A phenylalanine on one helix of this rhodanese-related sulfurtransferase from Bacteroidota stood out in the binding site, with two loops of the starting antibody Fv resting against it. All structures and binding effects described here were predicted by computation, not measured.

Target: MEVIKWLENWYQLHCDGDWEHSYGVKIETIDNPGWNVKIHLADTSLENLHVEYSLLEISETDWYGYSIKNGMFNAAGDPTKLLFLIDLFKGIVEENK

Starting Fv: VH: QVQLVQSGAEVKKPGASVKVSCKAFGYTFLHYDIHWVRQAPGQGLEWVGWINPFAGKTNYAQKFQGRVTMTRDTSISTAYMELSRLRSDDTAVYYCARQYIPSRYQYTLAYWGQGTMVTVSS VL: DIQMTQSPSSVSASVGDRVTIACRASQSISSALNWYQQRPGKAPQLLIYAASNLRSGVPSRFSGSGSGTDFTLTINSLQPEDFATYYCQQGYSDSLTFGGGTKLEIK

Numbering is sequential along each chain. Antibody residues carry VH or VL, and unprefixed residues are the target's. Each variant was built on and compared with the working design, the best up to that point.

## Variant 1

VH I101→N with VH Y105→F gave a large predicted loss. The original CDR-H3 residues lay against L49 and E52, respectively. Asparagine may have suited the nonpolar L49 poorly, but the variant could not be placed reliably on the target, and neither substitution was isolated.

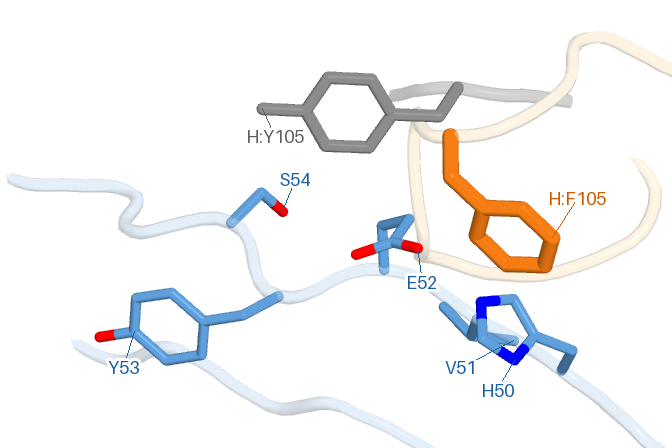
VH Y105→F overlaid on the earlier pose near E52, with the old side chain gray, the new one orange and target residues blue. In every panel, a dashed line is a polar contact in that particular model; the discussion ignores those that don't recur across predictions.

## Variant 2

With VH H31→W and VH A55→K, predicted binding was much weaker. The histidine had nestled against F84, D87 and L88 and hydrogen-bonded to the F84 backbone, while the alanine only grazed I58. No dependable complex emerged, so crowding by tryptophan was only a possibility.

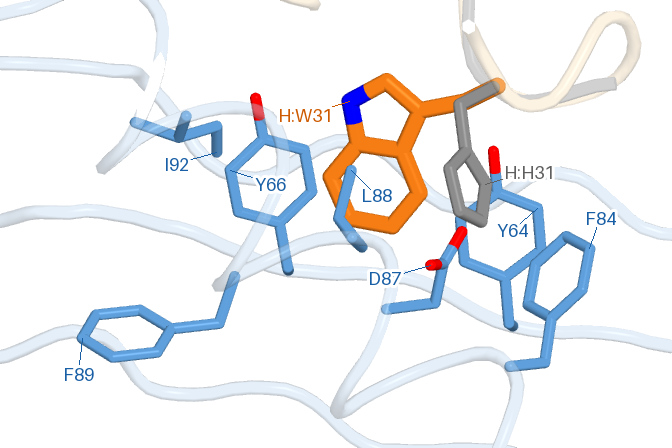
VH H31→W overlaid on the earlier pose beside F84, D87 and L88.

## Variant 3

Pairing VH Y32→H with VH F54→L was computed to be strongly unfavorable. VH Y32 had made only glancing contacts, but VH F54 filled a pocket lined by L56, I58, D62, W63, Y64, K81 and F84. Leucine might have underfilled it, although the new geometry was too uncertain to tell.

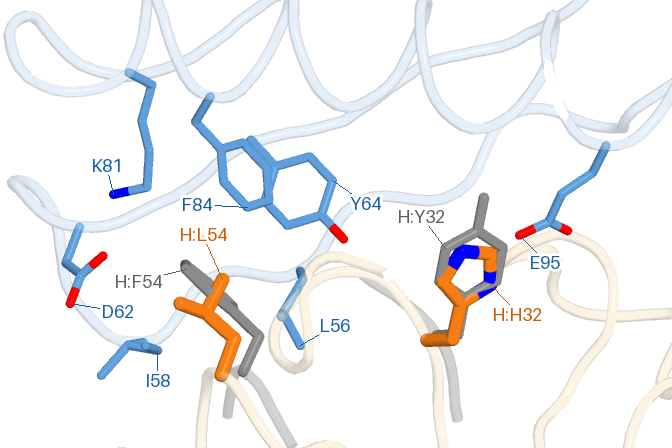
VH F54→L and VH Y32→H with I58, Y64, F84 and E95.

## Variant 4

VH H31→F plus VH P102→V produced a large predicted loss. Phenylalanine kept the histidine's neighbors but could not make its hydrogen bond. Proline had lain against Y66, L88 and I92, its backbone hydrogen-bonded to Y66, whereas valine merely brushed V51. Either change could have been responsible.

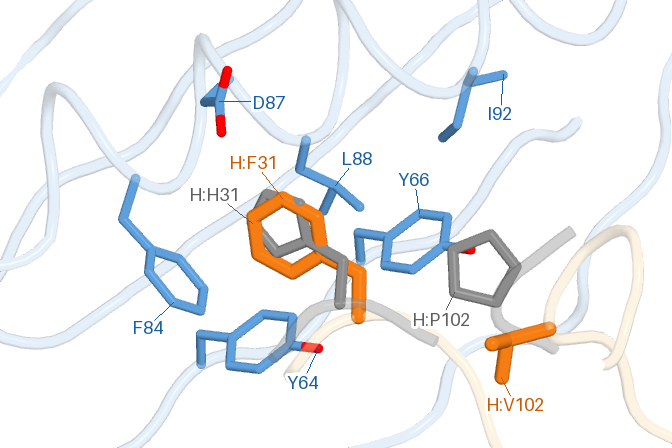
VH H31→F and VH P102→V with Y66, F84, L88 and I92.

## Variant 5

VH F54→Y brought a predicted gain and entered the working design. The ring stayed in its pocket and added hydrogen bonds to D62, K81 and the backbone of D62 and W63. The hydroxyl probably satisfied polar groups that phenylalanine could only sit beside. Elsewhere, VH Y111 gained a hydrogen bond to E95.

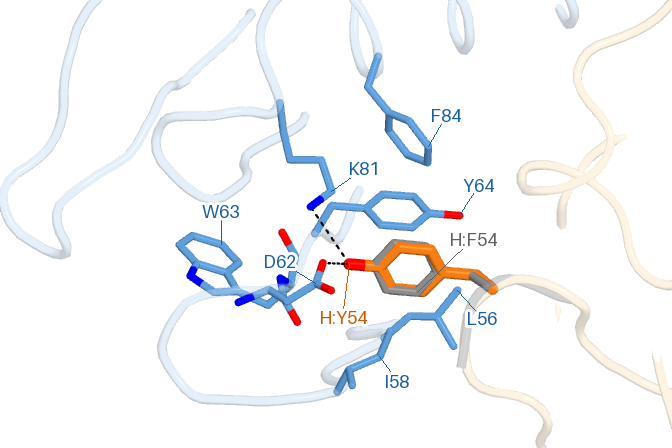
VH F54→Y among D62, W63, Y64 and K81.

## Variant 6

VL S30→G left predicted binding essentially unchanged and was not kept. Neither residue at this CDR-L1 position made lasting contact with the target.

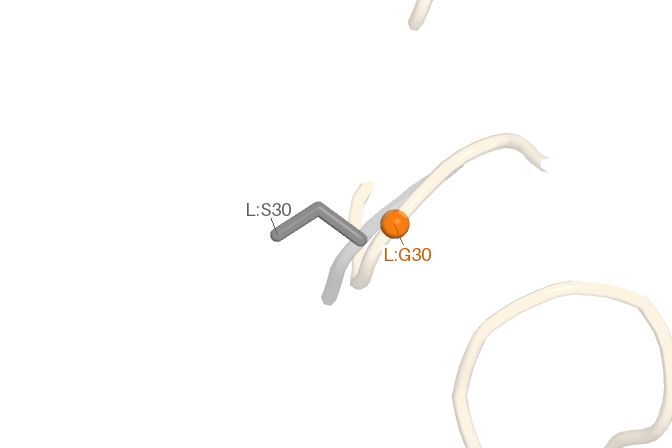
VL S30→G, with no target residue close enough to draw.

## Variant 7

VH P102→G with VH Y105→Q was computed to be about neutral, so the working design stood. The proline's contacts disappeared, as did those of VH I101 with L49 and VH Y111 with E95. However, VH Q105 stayed against E52, and both it and VH R104 formed backbone-to-backbone hydrogen bonds with H50, which may have compensated.

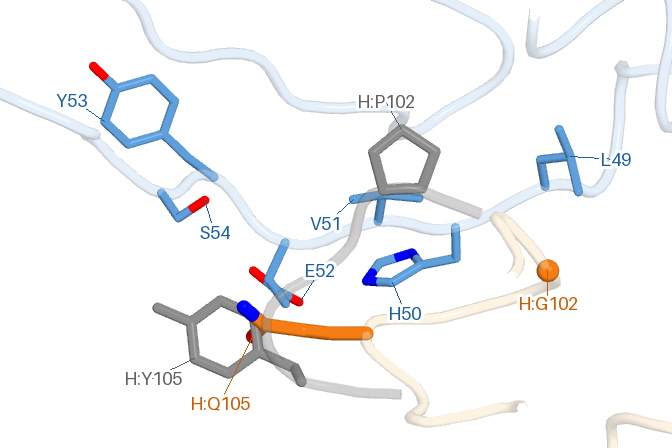
VH P102→G and VH Y105→Q near H50 and E52, with the old binder overlaid on the new pose.

## Variant 8

After VH H31→V and VH I101→V, predicted binding was far weaker. Valine lacked the histidine's hydrogen-bonding groups and offered less reach toward L49 than isoleucine. Without a trustworthy model of the complex, both explanations remained tentative.

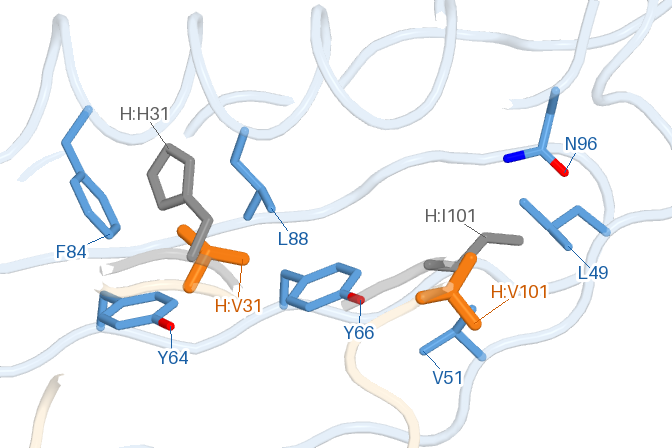
VH H31→V and VH I101→V with L49, F84 and L88.

## Variant 9

Combining VH H31→M and VH Y111→E led to a large predicted loss. Methionine still touched F84, D87 and L88 but dropped the hydrogen bond. Glutamate gave up the tyrosine's hold on E95, plausibly through charge repulsion. The bond from VH P102 to Y66 also went.

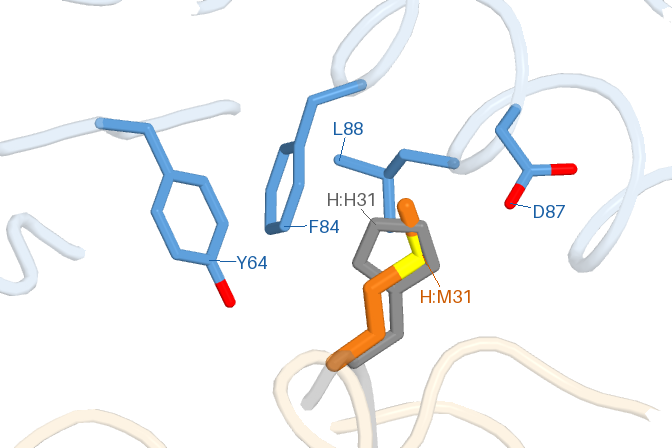
VH H31→M beside F84, D87 and L88.

## Variant 10

VH T28→V with VH Y54→R was computed to be highly unfavorable. Valine reduced the threonine's hydrogen bond with D87 to simple contact. Arginine formed a salt bridge with D62, but lost the tyrosine's hydrogen-bond network and brought positive charge near K81. A pocket holding both charges seemed better suited to a neutral hydroxyl.

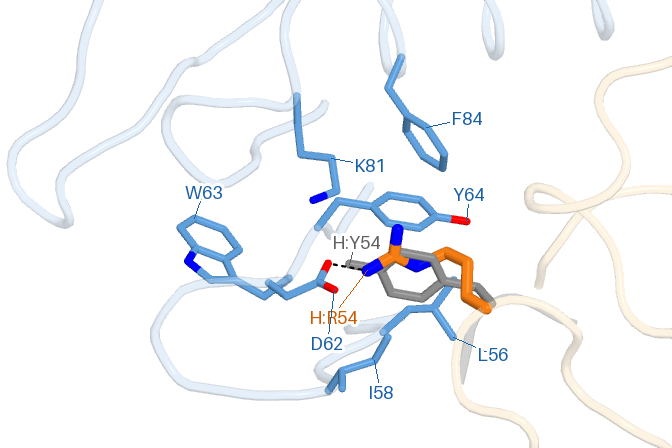
VH Y54→R with D62, Y64 and K81.

## Variant 11

VH P102→E and VH S103→V made predicted binding much weaker. Glutamate only skimmed V51 and Y66, abandoning the proline's largely nonpolar patch, where a charge was probably costly to bury. Valine, like the serine before it, hardly reached the target.

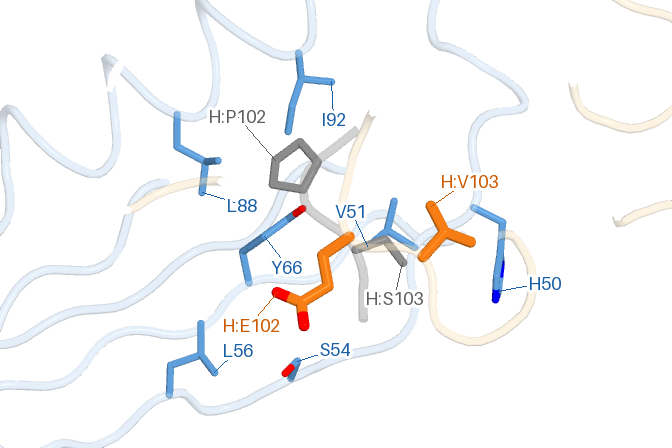
VH P102→E and VH S103→V near V51, Y66 and L88.

## Variant 12

For VH Y54→N with VH Y100→W, the predicted loss was large. Asparagine scarcely reached I58 and D62, suggesting that polarity could not replace the ring. Tryptophan exchanged the tyrosine's contacts at E95 for contact with L49 and a hydrogen bond to N96. VH H31 also lost its bond to F84.

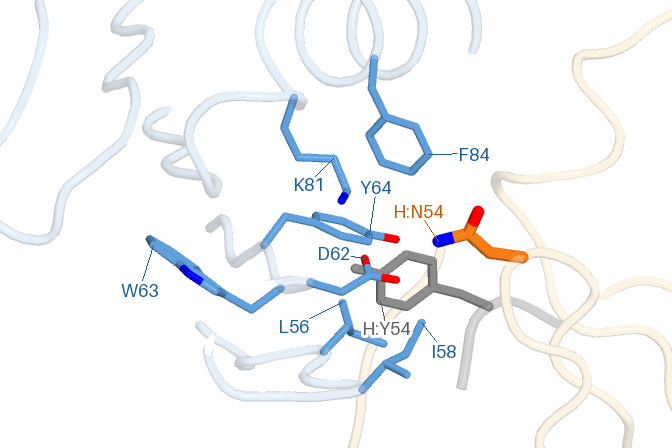
VH Y54→N with I58, D62 and Y64.

## Variant 13

VH Y100→R with VH R104→T was computed to be favorable, and both were carried forward. VH R100 stayed against E95 and hydrogen-bonded to N96, whereas the tyrosine had bonded to the E95 backbone. VH position 104 remained peripheral. Moving positive charge toward the acidic E95 may have helped, though the pair shared the credit.

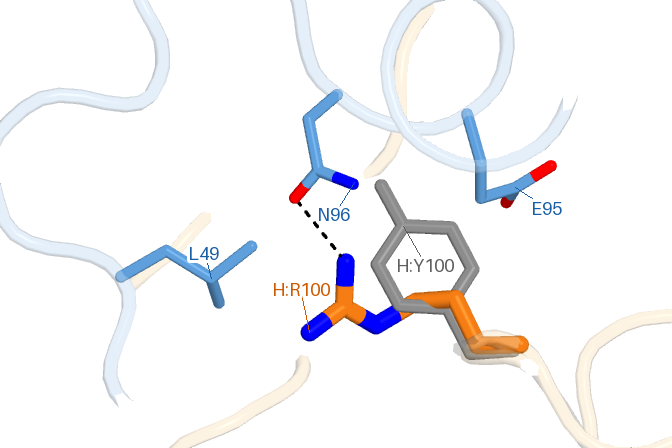
VH Y100→R beside L49, E95 and N96.

## Variant 14

With VH Y105→E and VH Q106→N, predicted binding was stronger, and both joined the working design. The tyrosine by then only grazed S54, while glutamate lay along H50, V51 and E52 and hydrogen-bonded to the E52 backbone. VH position 106 lost a faint contact with H50.

Nearby, VH R100 bonded to the E95 backbone, VH I101 reached I92 and VH S103 settled against V51. This closer fit of the loop apparently outweighed having two negative charges, VH E105 and the target's E52, close together.

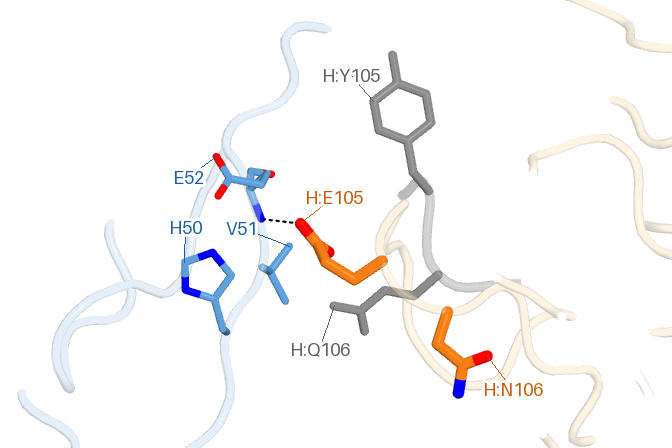
VH Y105→E and VH Q106→N near H50, V51 and E52, with the old binder overlaid on the new pose.

## Variant 15

VH P102→Y alone caused a large predicted loss. The backbone bond to Y66 survived, but the side chain traded L88 for S54. Hydrogen bonds from VH H31 to D87 and VH R100 to E95 vanished too, suggesting that the bulky ring disturbed the surrounding fit.

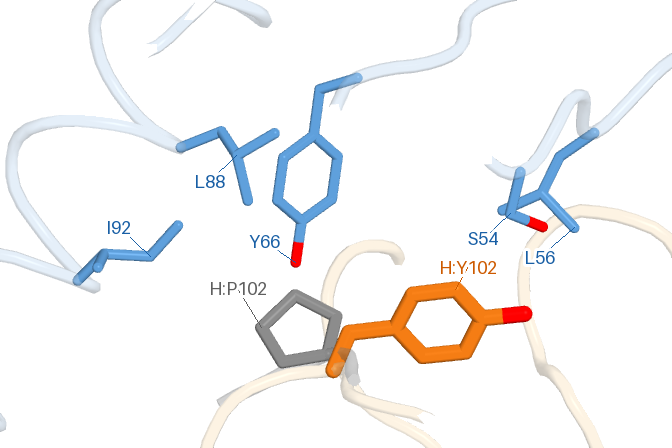
VH P102→Y with S54, Y66 and L88.

## Variant 16

Two reversions, VH Y54→F and VH R100→Y, were computed to be strongly unfavorable. Phenylalanine filled the pocket without the hydroxyl's hydrogen bonds, and tyrosine lost the arginine's bond to N96. New bonds from CDR-H3 to H50 and E52 evidently did not make up the difference.

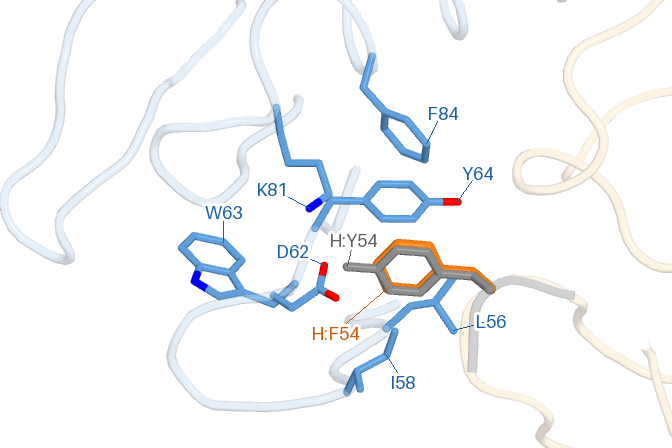
VH Y54→F among D62, W63 and K81.

## Variant 17

VH H31→F together with VH Y54→F weakened predicted binding. Both rings kept their neighbors, and VH F31 even reached Y64, but both positions lost all their hydrogen bonds to the target. Shape alone seemed insufficient.

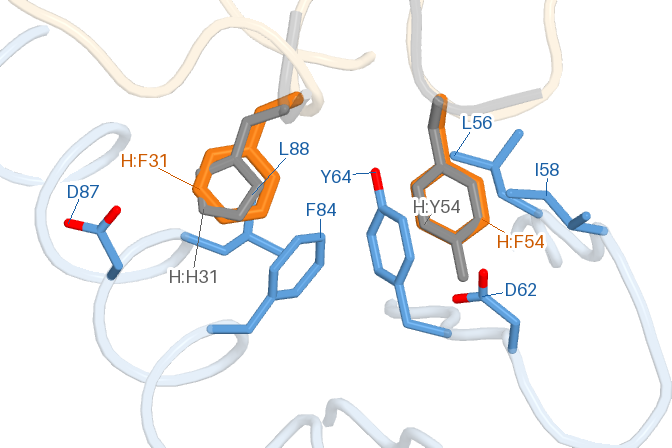
VH Y54→F and VH H31→F with D62, Y64, F84 and D87.

## What the target favored

Variant 14 was the best design, with much stronger predicted binding than the start. It carried VH F54→Y, VH Y100→R, VH R104→T, VH Y105→E and VH Q106→N.

Final Fv: VH: QVQLVQSGAEVKKPGASVKVSCKAFGYTFLHYDIHWVRQAPGQGLEWVGWINPYAGKTNYAQKFQGRVTMTRDTSISTAYMELSRLRSDDTAVYYCARQRIPSTENYTLAYWGQGTMVTVSS VL: DIQMTQSPSSVSASVGDRVTIACRASQSISSALNWYQQRPGKAPQLLIYAASNLRSGVPSRFSGSGSGTDFTLTINSLQPEDFATYYCQQGYSDSLTFGGGTKLEIK

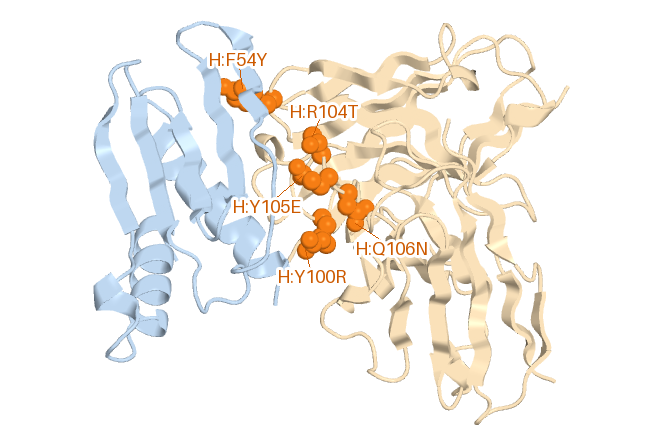
The final complex, with the target pale blue, the binder pale orange and side chains differing from the start as orange spheres.

The predictions favored side chains that combined close fit with hydrogen bonding. The clearest case was tyrosine at VH 54, with its ring against Y64 and F84 and its hydroxyl at D62 and K81. Along the helix, they favored histidine at VH 31, supported by VH T28 and VH L30, although that histidine was only ever replaced alongside a second substitution.

In CDR-H3, the preferred arrangement surrounded E95 with VH R98, VH R100 and VH Y111, placed nonpolar VH I101 against L49 and I92, and seated compact VH P102 on Y66 and L88. VH E105 added a hydrogen-bond acceptor for the E52 backbone.

The predictions argued against small or charged residues at VH 54, hydrophobic replacements at VH 31 and an acid at VH 111, all on evidence from paired substitutions. They also disfavored bulk or charge at VH 102, where the only tolerated replacement was glycine, accompanied by a second substitution and new backbone bonds to H50.